Mutating a minibinder against a stress-response A/B barrel protein

A methionine sat at the heart of the binding site on the target, a stress-response A/B barrel domain-containing protein from Paracoccaceae. The helical surface around it mixed hydrophobic side chains with polar and charged ones.

Target sequence: MLLKHCVFLNFKSDVSDDEKEAIMEGLASLVDVVDGVLDMSFGSNLDFENKTPEFDYGFVVTFRDRNAHLAYEMHKTHVEMGGRLVDACVGDYEGITVFDLEV

Starting minibinder, 85 residues: SNEKELERVIEESIVVLLQSNFGISKEKAENLLEDGIMDVMKEHGVKFDFDPEAIDAEAIMFNIMKQAQDNSGLMEAIRQRVKAQ

Structure prediction before any mutation:
């Protein structure tokens, strides 16, 4: 089966759109680089049902399997962009919510 | 020496684990390593018994990260140390 790595967060108010884009495009570049990283989507939380005001942004990465997820995490680009992401988020690493779904 | 090279690979693997899972700087991760995070990992059952005659850095890093992430008690203990820094 596949894995969906679903990440939800709230950017600090002083984080520029350019920095948000640099982080997301940096993480998304791993689709072309790491075997088994199949897709990435990212964007604002539109919260149509008014249920998640604490999260303003999110992304979903699709992996072939657990090994692809580990390879993604080990990659130097992920290490760099992950650190910038944590620094950019309200609550730092505690403010980021992750679901890993088998689909 | 092969033993020194293995030690470097293990330590780099731990630094990458800390950076990747907690989004901290390399410097902070290295400080945690100096402050005994490897002993914490051993206390929680992480095995570092790799063969110095057959060093595969990527495979070692993969193995260390998987062992740590499969151990929620360890990940919580590390989280507490990250917060204290």

All structures and binding effects described here were predicted by computation, and none was measured in an experiment.

At the start, binder helix 4 lay along the target from Arg66 to Met74. Helix 1 met target Glu73, Met74, His78, Val79 and Tyr93, while helix 5 reached Tyr93 and Glu94. Every mutation below was made in the binder.

Step 1 combined Phe62Trp and Gln69Arg in helix 4, and the modelled interaction got weaker. Phe62 had rested against target Asn67, Leu70 and Met74, and Gln69 had hydrogen-bonded to target Glu73. The mutant could not be placed reliably on the target, so its contacts offered no explanation. The starting design was retained.

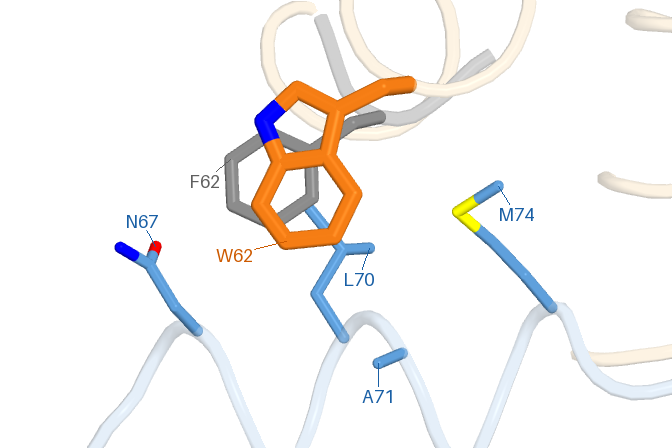
Phe62Trp, with the old side chain in gray, the new one in orange, and target Asn67, Leu70, Ala71 and Met74 in blue. Throughout, dashed lines are the polar contacts of just the one model drawn; a bond that most other predictions lack is treated as absent in the text.

Step 2, Arg79Lys in helix 5, left the modelled interaction about the same. The arginine had formed a salt bridge with target Glu94 and met target Tyr93 through packing and a backbone hydrogen bond. Lysine only grazed Glu94, which suggested that those contacts contributed little. Arg79 stayed.

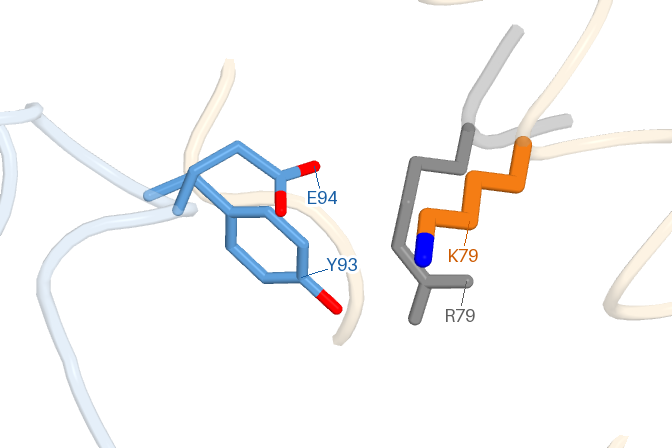
Arg79Lys beside target Tyr93 and Glu94.

With Phe62Met in step 3, the modelled interaction became much stronger. Methionine kept the contacts with target Asn67, Leu70 and Met74 and also reached Ala71. Its flexible, unbranched chain probably followed this surface more closely than a rigid ring could. This became the best design so far.

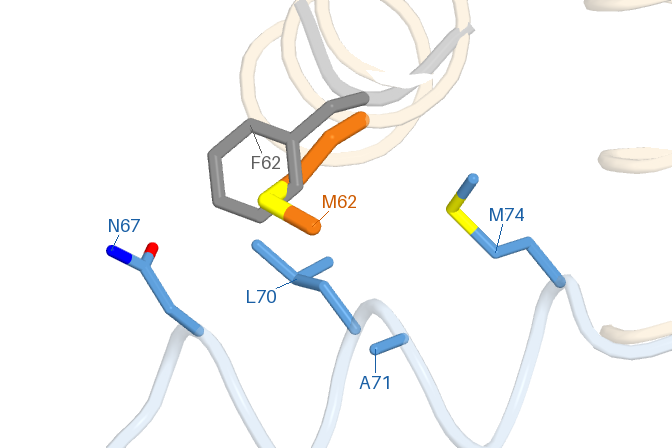
Phe62Met with target Asn67, Leu70, Ala71 and Met74.

Step 4 paired Lys26Arg in helix 2 with Met65Phe in helix 4 and strengthened the modelled interaction. Position 26 had no lasting contact with the target before or after. Phe65 kept methionine's contacts with target Glu73 and Met74 and added Leu70. Nearby, binder Lys66 moved away from target Arg66 and hydrogen-bonded to Asn67, while binder Glu58 lost contact with Met74. The broad ring seemed the likelier contributor, but the mutations were not separated. Both were carried forward.

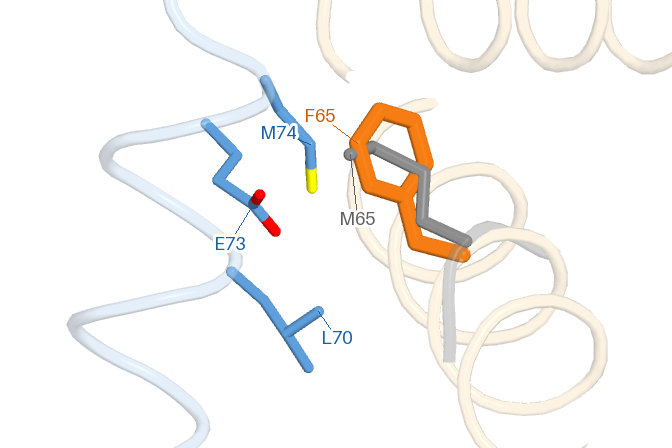
Met65Phe with target Leu70, Glu73 and Met74.

In step 5, Asn21His in helix 1 made the modelled interaction stronger. Asparagine had only brushed target Glu73 and Tyr93, whereas histidine lay against Tyr93 and hydrogen-bonded to it. A small polar ring plausibly suited both the aromatic and the polar character of tyrosine. Binder Phe65 lost its contact with Leu70, and binder Lys66 left Asn67 to return near target Arg66. His21 joined the best design so far.

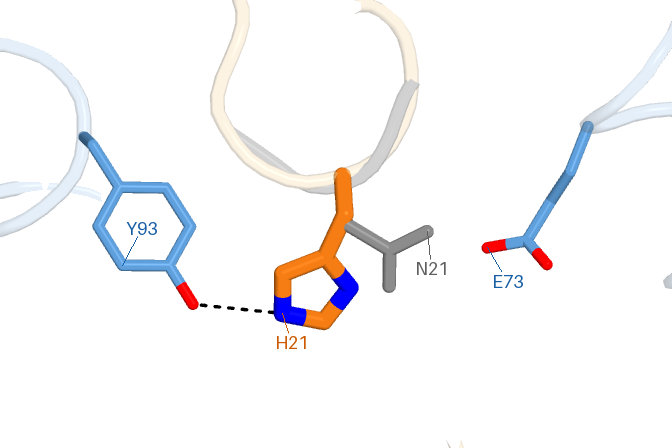
Asn21His beside target Glu73 and Tyr93.

Step 6 tried Gln19Asn in helix 1, and the modelled interaction became much weaker. Both amides touched target Val79, so the contacts did not account for the difference, although the shorter chain may have fitted less closely. Gln19 was kept.

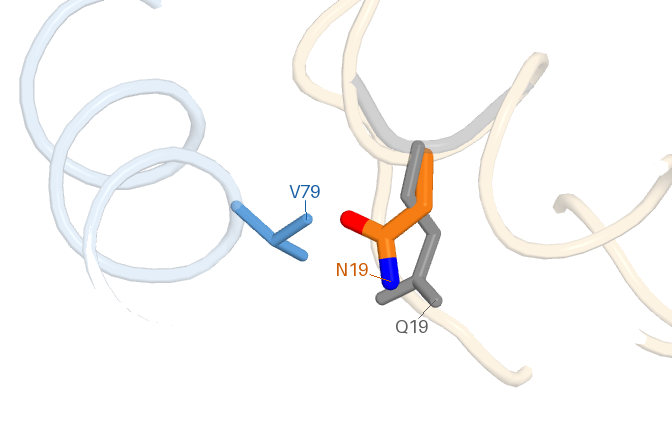
Gln19Asn next to target Val79.

Phe65Leu and Lys66Asn, made together in step 7, greatly weakened the modelled interaction. Leu65 still touched target Met74 but no longer reached Glu73. Asn66 stayed against target Leu70 and replaced lysine's like-charge pairing with target Arg66 by a hydrogen bond, while binder Val16 and Glu58 gained contact with Met74. Losing the ring may have outweighed these gains, though either mutation could have been responsible. Neither was kept.

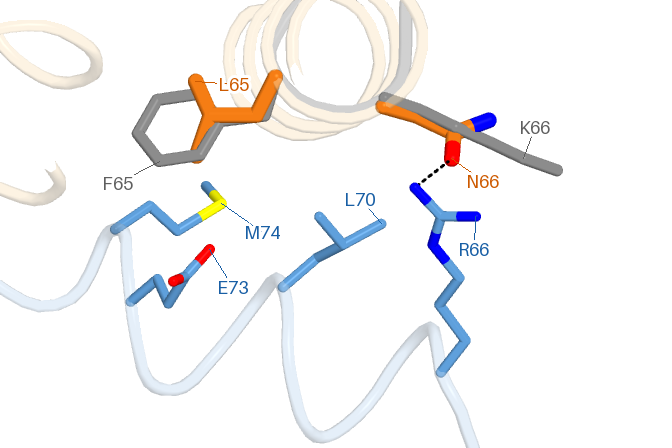
Phe65Leu and Lys66Asn with target Arg66, Leu70, Glu73 and Met74.

Step 8 reversed a charge with Lys66Glu, and the modelled interaction was essentially unchanged. Glutamate kept the packing against target Arg66 and Leu70 and formed a salt bridge with that arginine. Surface salt bridges often yield little because water competes for both charges, which may have applied here. Lys66 remained.

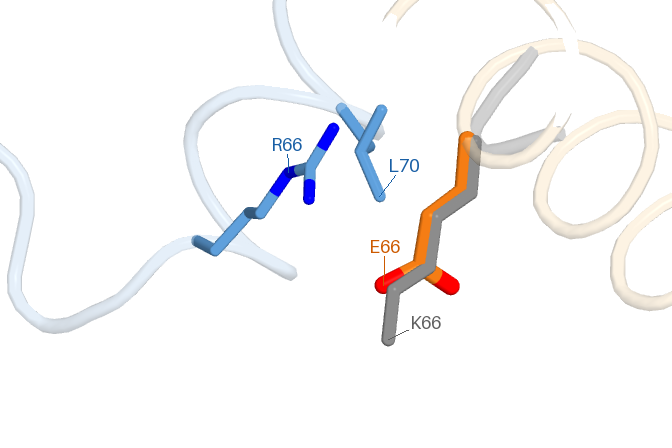
Lys66Glu beside target Arg66 and Leu70.

Step 9 introduced Glu58Val and Asp70Trp in helix 4, giving a much weaker modelled interaction. Glu58 had skimmed target Met74, and Asp70 had formed a salt bridge with target Arg66. The binder now sat differently, with Val58 against target Arg66 and Leu70, and Trp70 against target Val79, Gly82, Gly83, Val86 and Tyr93. The new hydrophobic contacts apparently did not make up for the original arrangement, and the pair was dropped.

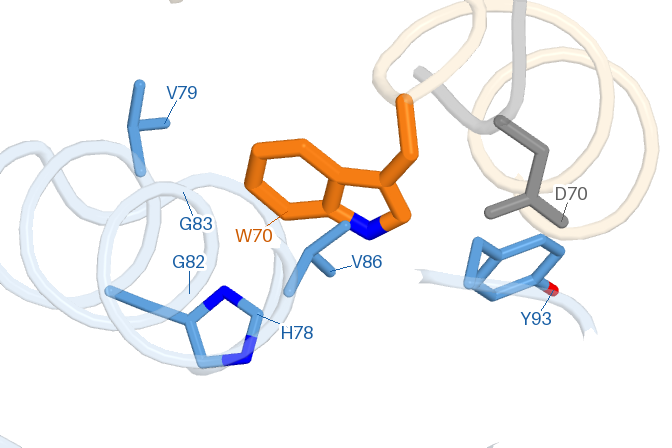
Asp70Trp, with the old binder laid onto the new pose, near target His78, Val79, Gly82, Gly83, Val86 and Tyr93.

After Phe65Lys in step 10, the modelled interaction was far weaker. Lysine kept the contacts with target Glu73 and Met74, reached Leu70 and added a salt bridge to Glu73. However, binder Ser20 lost its hydrogen bonds to target Glu73 and His78, and binder Met62 lost contact with Ala71. The salt bridge seemed to come at the expense of the wider fit, and Phe65 stayed.

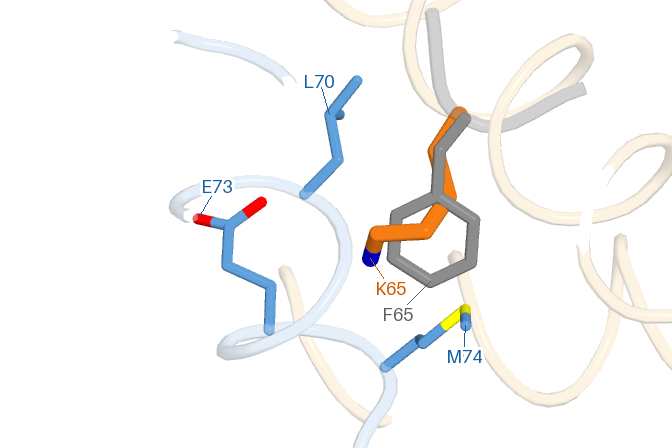
Phe65Lys with target Leu70, Glu73 and Met74.

Step 11, Lys66Arg with Gln69Arg, weakened the modelled interaction. Binder Arg66 stayed on target Leu70 and gained a hydrogen bond to Asn67, while Arg69 turned glutamine's hydrogen bond with target Glu73 into a salt bridge. Both new arginines lay close to the target's own Arg66, so crowded positive charge was a possible cause. Neither was carried forward.

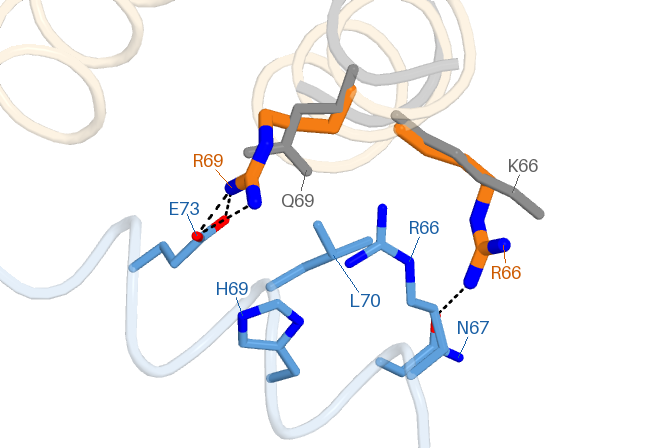
Lys66Arg and Gln69Arg with target Arg66, Asn67, His69, Leu70 and Glu73.

In step 12, Gln19Val left the modelled interaction much weaker. Valine touched target Val79, as glutamine had, so the contacts again gave no clear reason. Since a shorter polar residue and a shorter hydrophobic one both fared badly, glutamine's reach may have been what mattered. Gln19 remained.

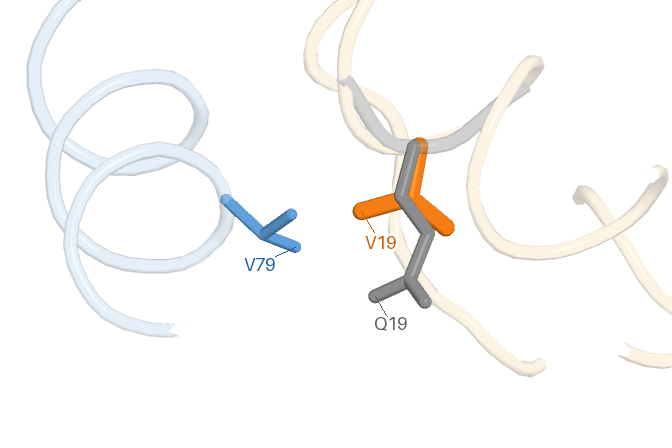
Gln19Val next to target Val79.

Step 13 made Phe22Leu in helix 1, and the modelled interaction weakened sharply. Leucine still met target Tyr93, but presumably matched its ring less well than phenylalanine had. Binder Arg79 also lost its salt bridge with target Glu94, while binder Gln69 gained a hydrogen bond to target Arg66. Phe22 was retained.

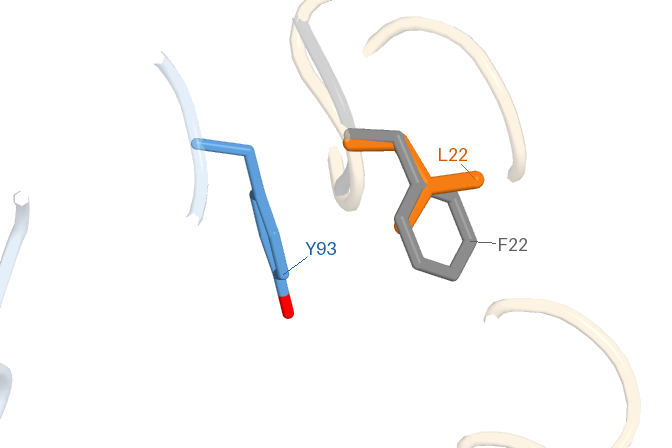
Phe22Leu beside target Tyr93.

His21Ser and Phe65Met in step 14 produced a weaker modelled interaction. Serine scarcely reached target Tyr93, giving up histidine's packing and hydrogen bond, while Met65 kept the contacts with target Glu73 and Met74. Binder Ser20 lost its hydrogen bond to target His78, and binder Val16 and Glu58 gained contact with Met74. The looser hold on Tyr93 was a plausible cause, though not isolated. Both mutations were discarded.

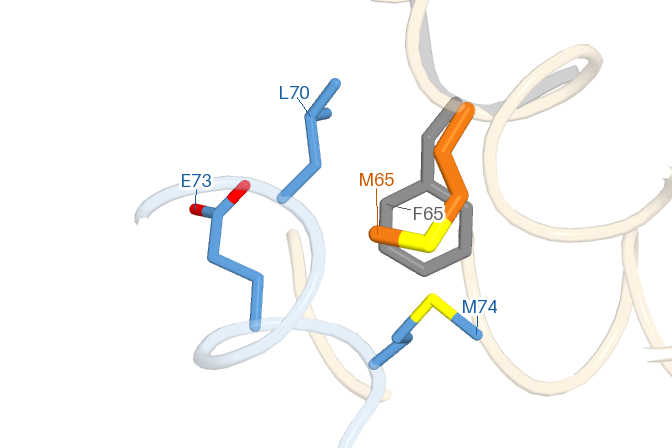
Phe65Met with target Leu70, Glu73 and Met74.

Step 15 combined Ser20Ala in helix 1 with Gly23Leu in the following loop, and the modelled interaction got far weaker. Alanine touched target Glu73 but, lacking a hydroxyl, lost serine's hydrogen bonds to the Glu73 backbone and His78. Leu23 pressed against target Gly82 and Val86, which glycine had hardly reached. Binder Phe65 regained Leu70, and binder Lys66 traded its like-charge pairing for a hydrogen bond to target Asn67. The missing hydroxyl, a bulkier and stiffer loop, or both could have explained the result. The pair was not kept.

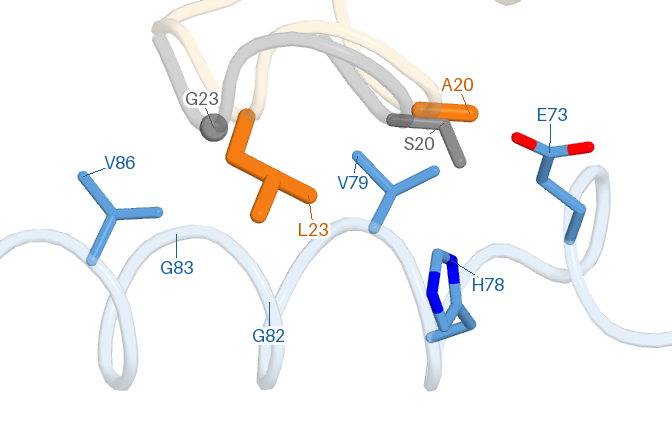
Ser20Ala and Gly23Leu with target Glu73, His78, Val79, Gly82, Gly83 and Val86.

With His21Trp in step 16, the modelled interaction became much weaker. Tryptophan left target Tyr93 to lie against Glu73 and hydrogen-bond to it. Binder Gln69 switched its hydrogen bond from Glu73 to target Arg66, and binder Val16 and Phe65 picked up Met74 and Leu70, respectively. The larger ring probably did not fit histidine's place beside Tyr93. His21 stayed.

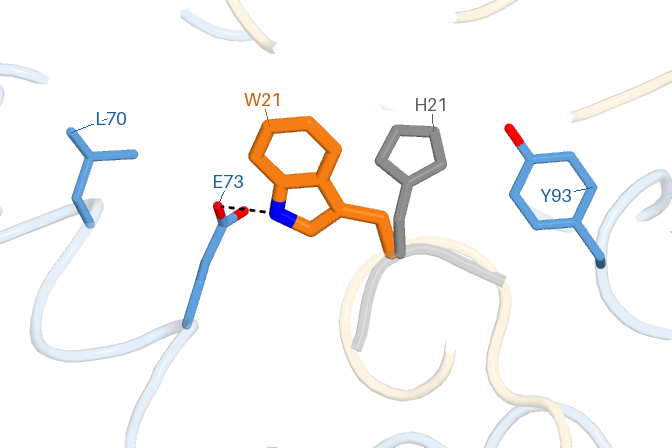
His21Trp with target Leu70, Glu73 and Tyr93.

The best design overall came from step 5 and carried Asn21His, Lys26Arg, Phe62Met and Met65Phe. Its modelled interaction was much stronger than that of the starting design, and its interface was predicted with confidence.

Final sequence: SNEKELERVIEESIVVLLQSHFGISREKAENLLEDGIMDVMKEHGVKFDFDPEAIDAEAIMMNIFKQAQDNSGLMEAIRQRVKAQ

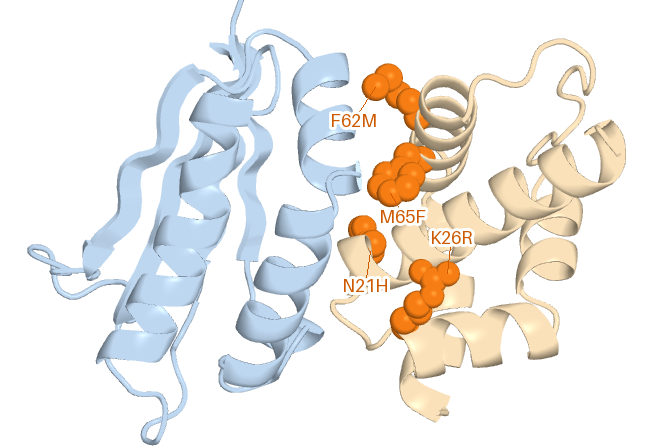
The whole final complex, with the target in pale blue, the binder in pale orange and the side chains that differ from the start as orange spheres.

Against this target, the predictions favored an interface carried by binder helices 1 and 4. On helix 4, they favored a flexible methionine at 62 against target Asn67, Leu70, Ala71 and Met74, and phenylalanine at 65 over Glu73 and Met74. On helix 1, they favored the full length of glutamine at 19 against target Val79, with a small hydrogen-bonding ring at 21 and an aromatic ring at 22 meeting target Tyr93. The best design also kept the polar contacts of binder Ser20, Gln69 and Asp70, although these positions were only changed alongside others.

The predictions disfavored shorter side chains at 19, tryptophan at 21, leucine at 22, lysine at 65, paired arginines at 66 and 69, and paired hydrophobic replacements at 58 and 70. No variant that added a salt bridge strengthened the modelled interaction, so close fit appeared to matter more on this surface than extra charge pairing.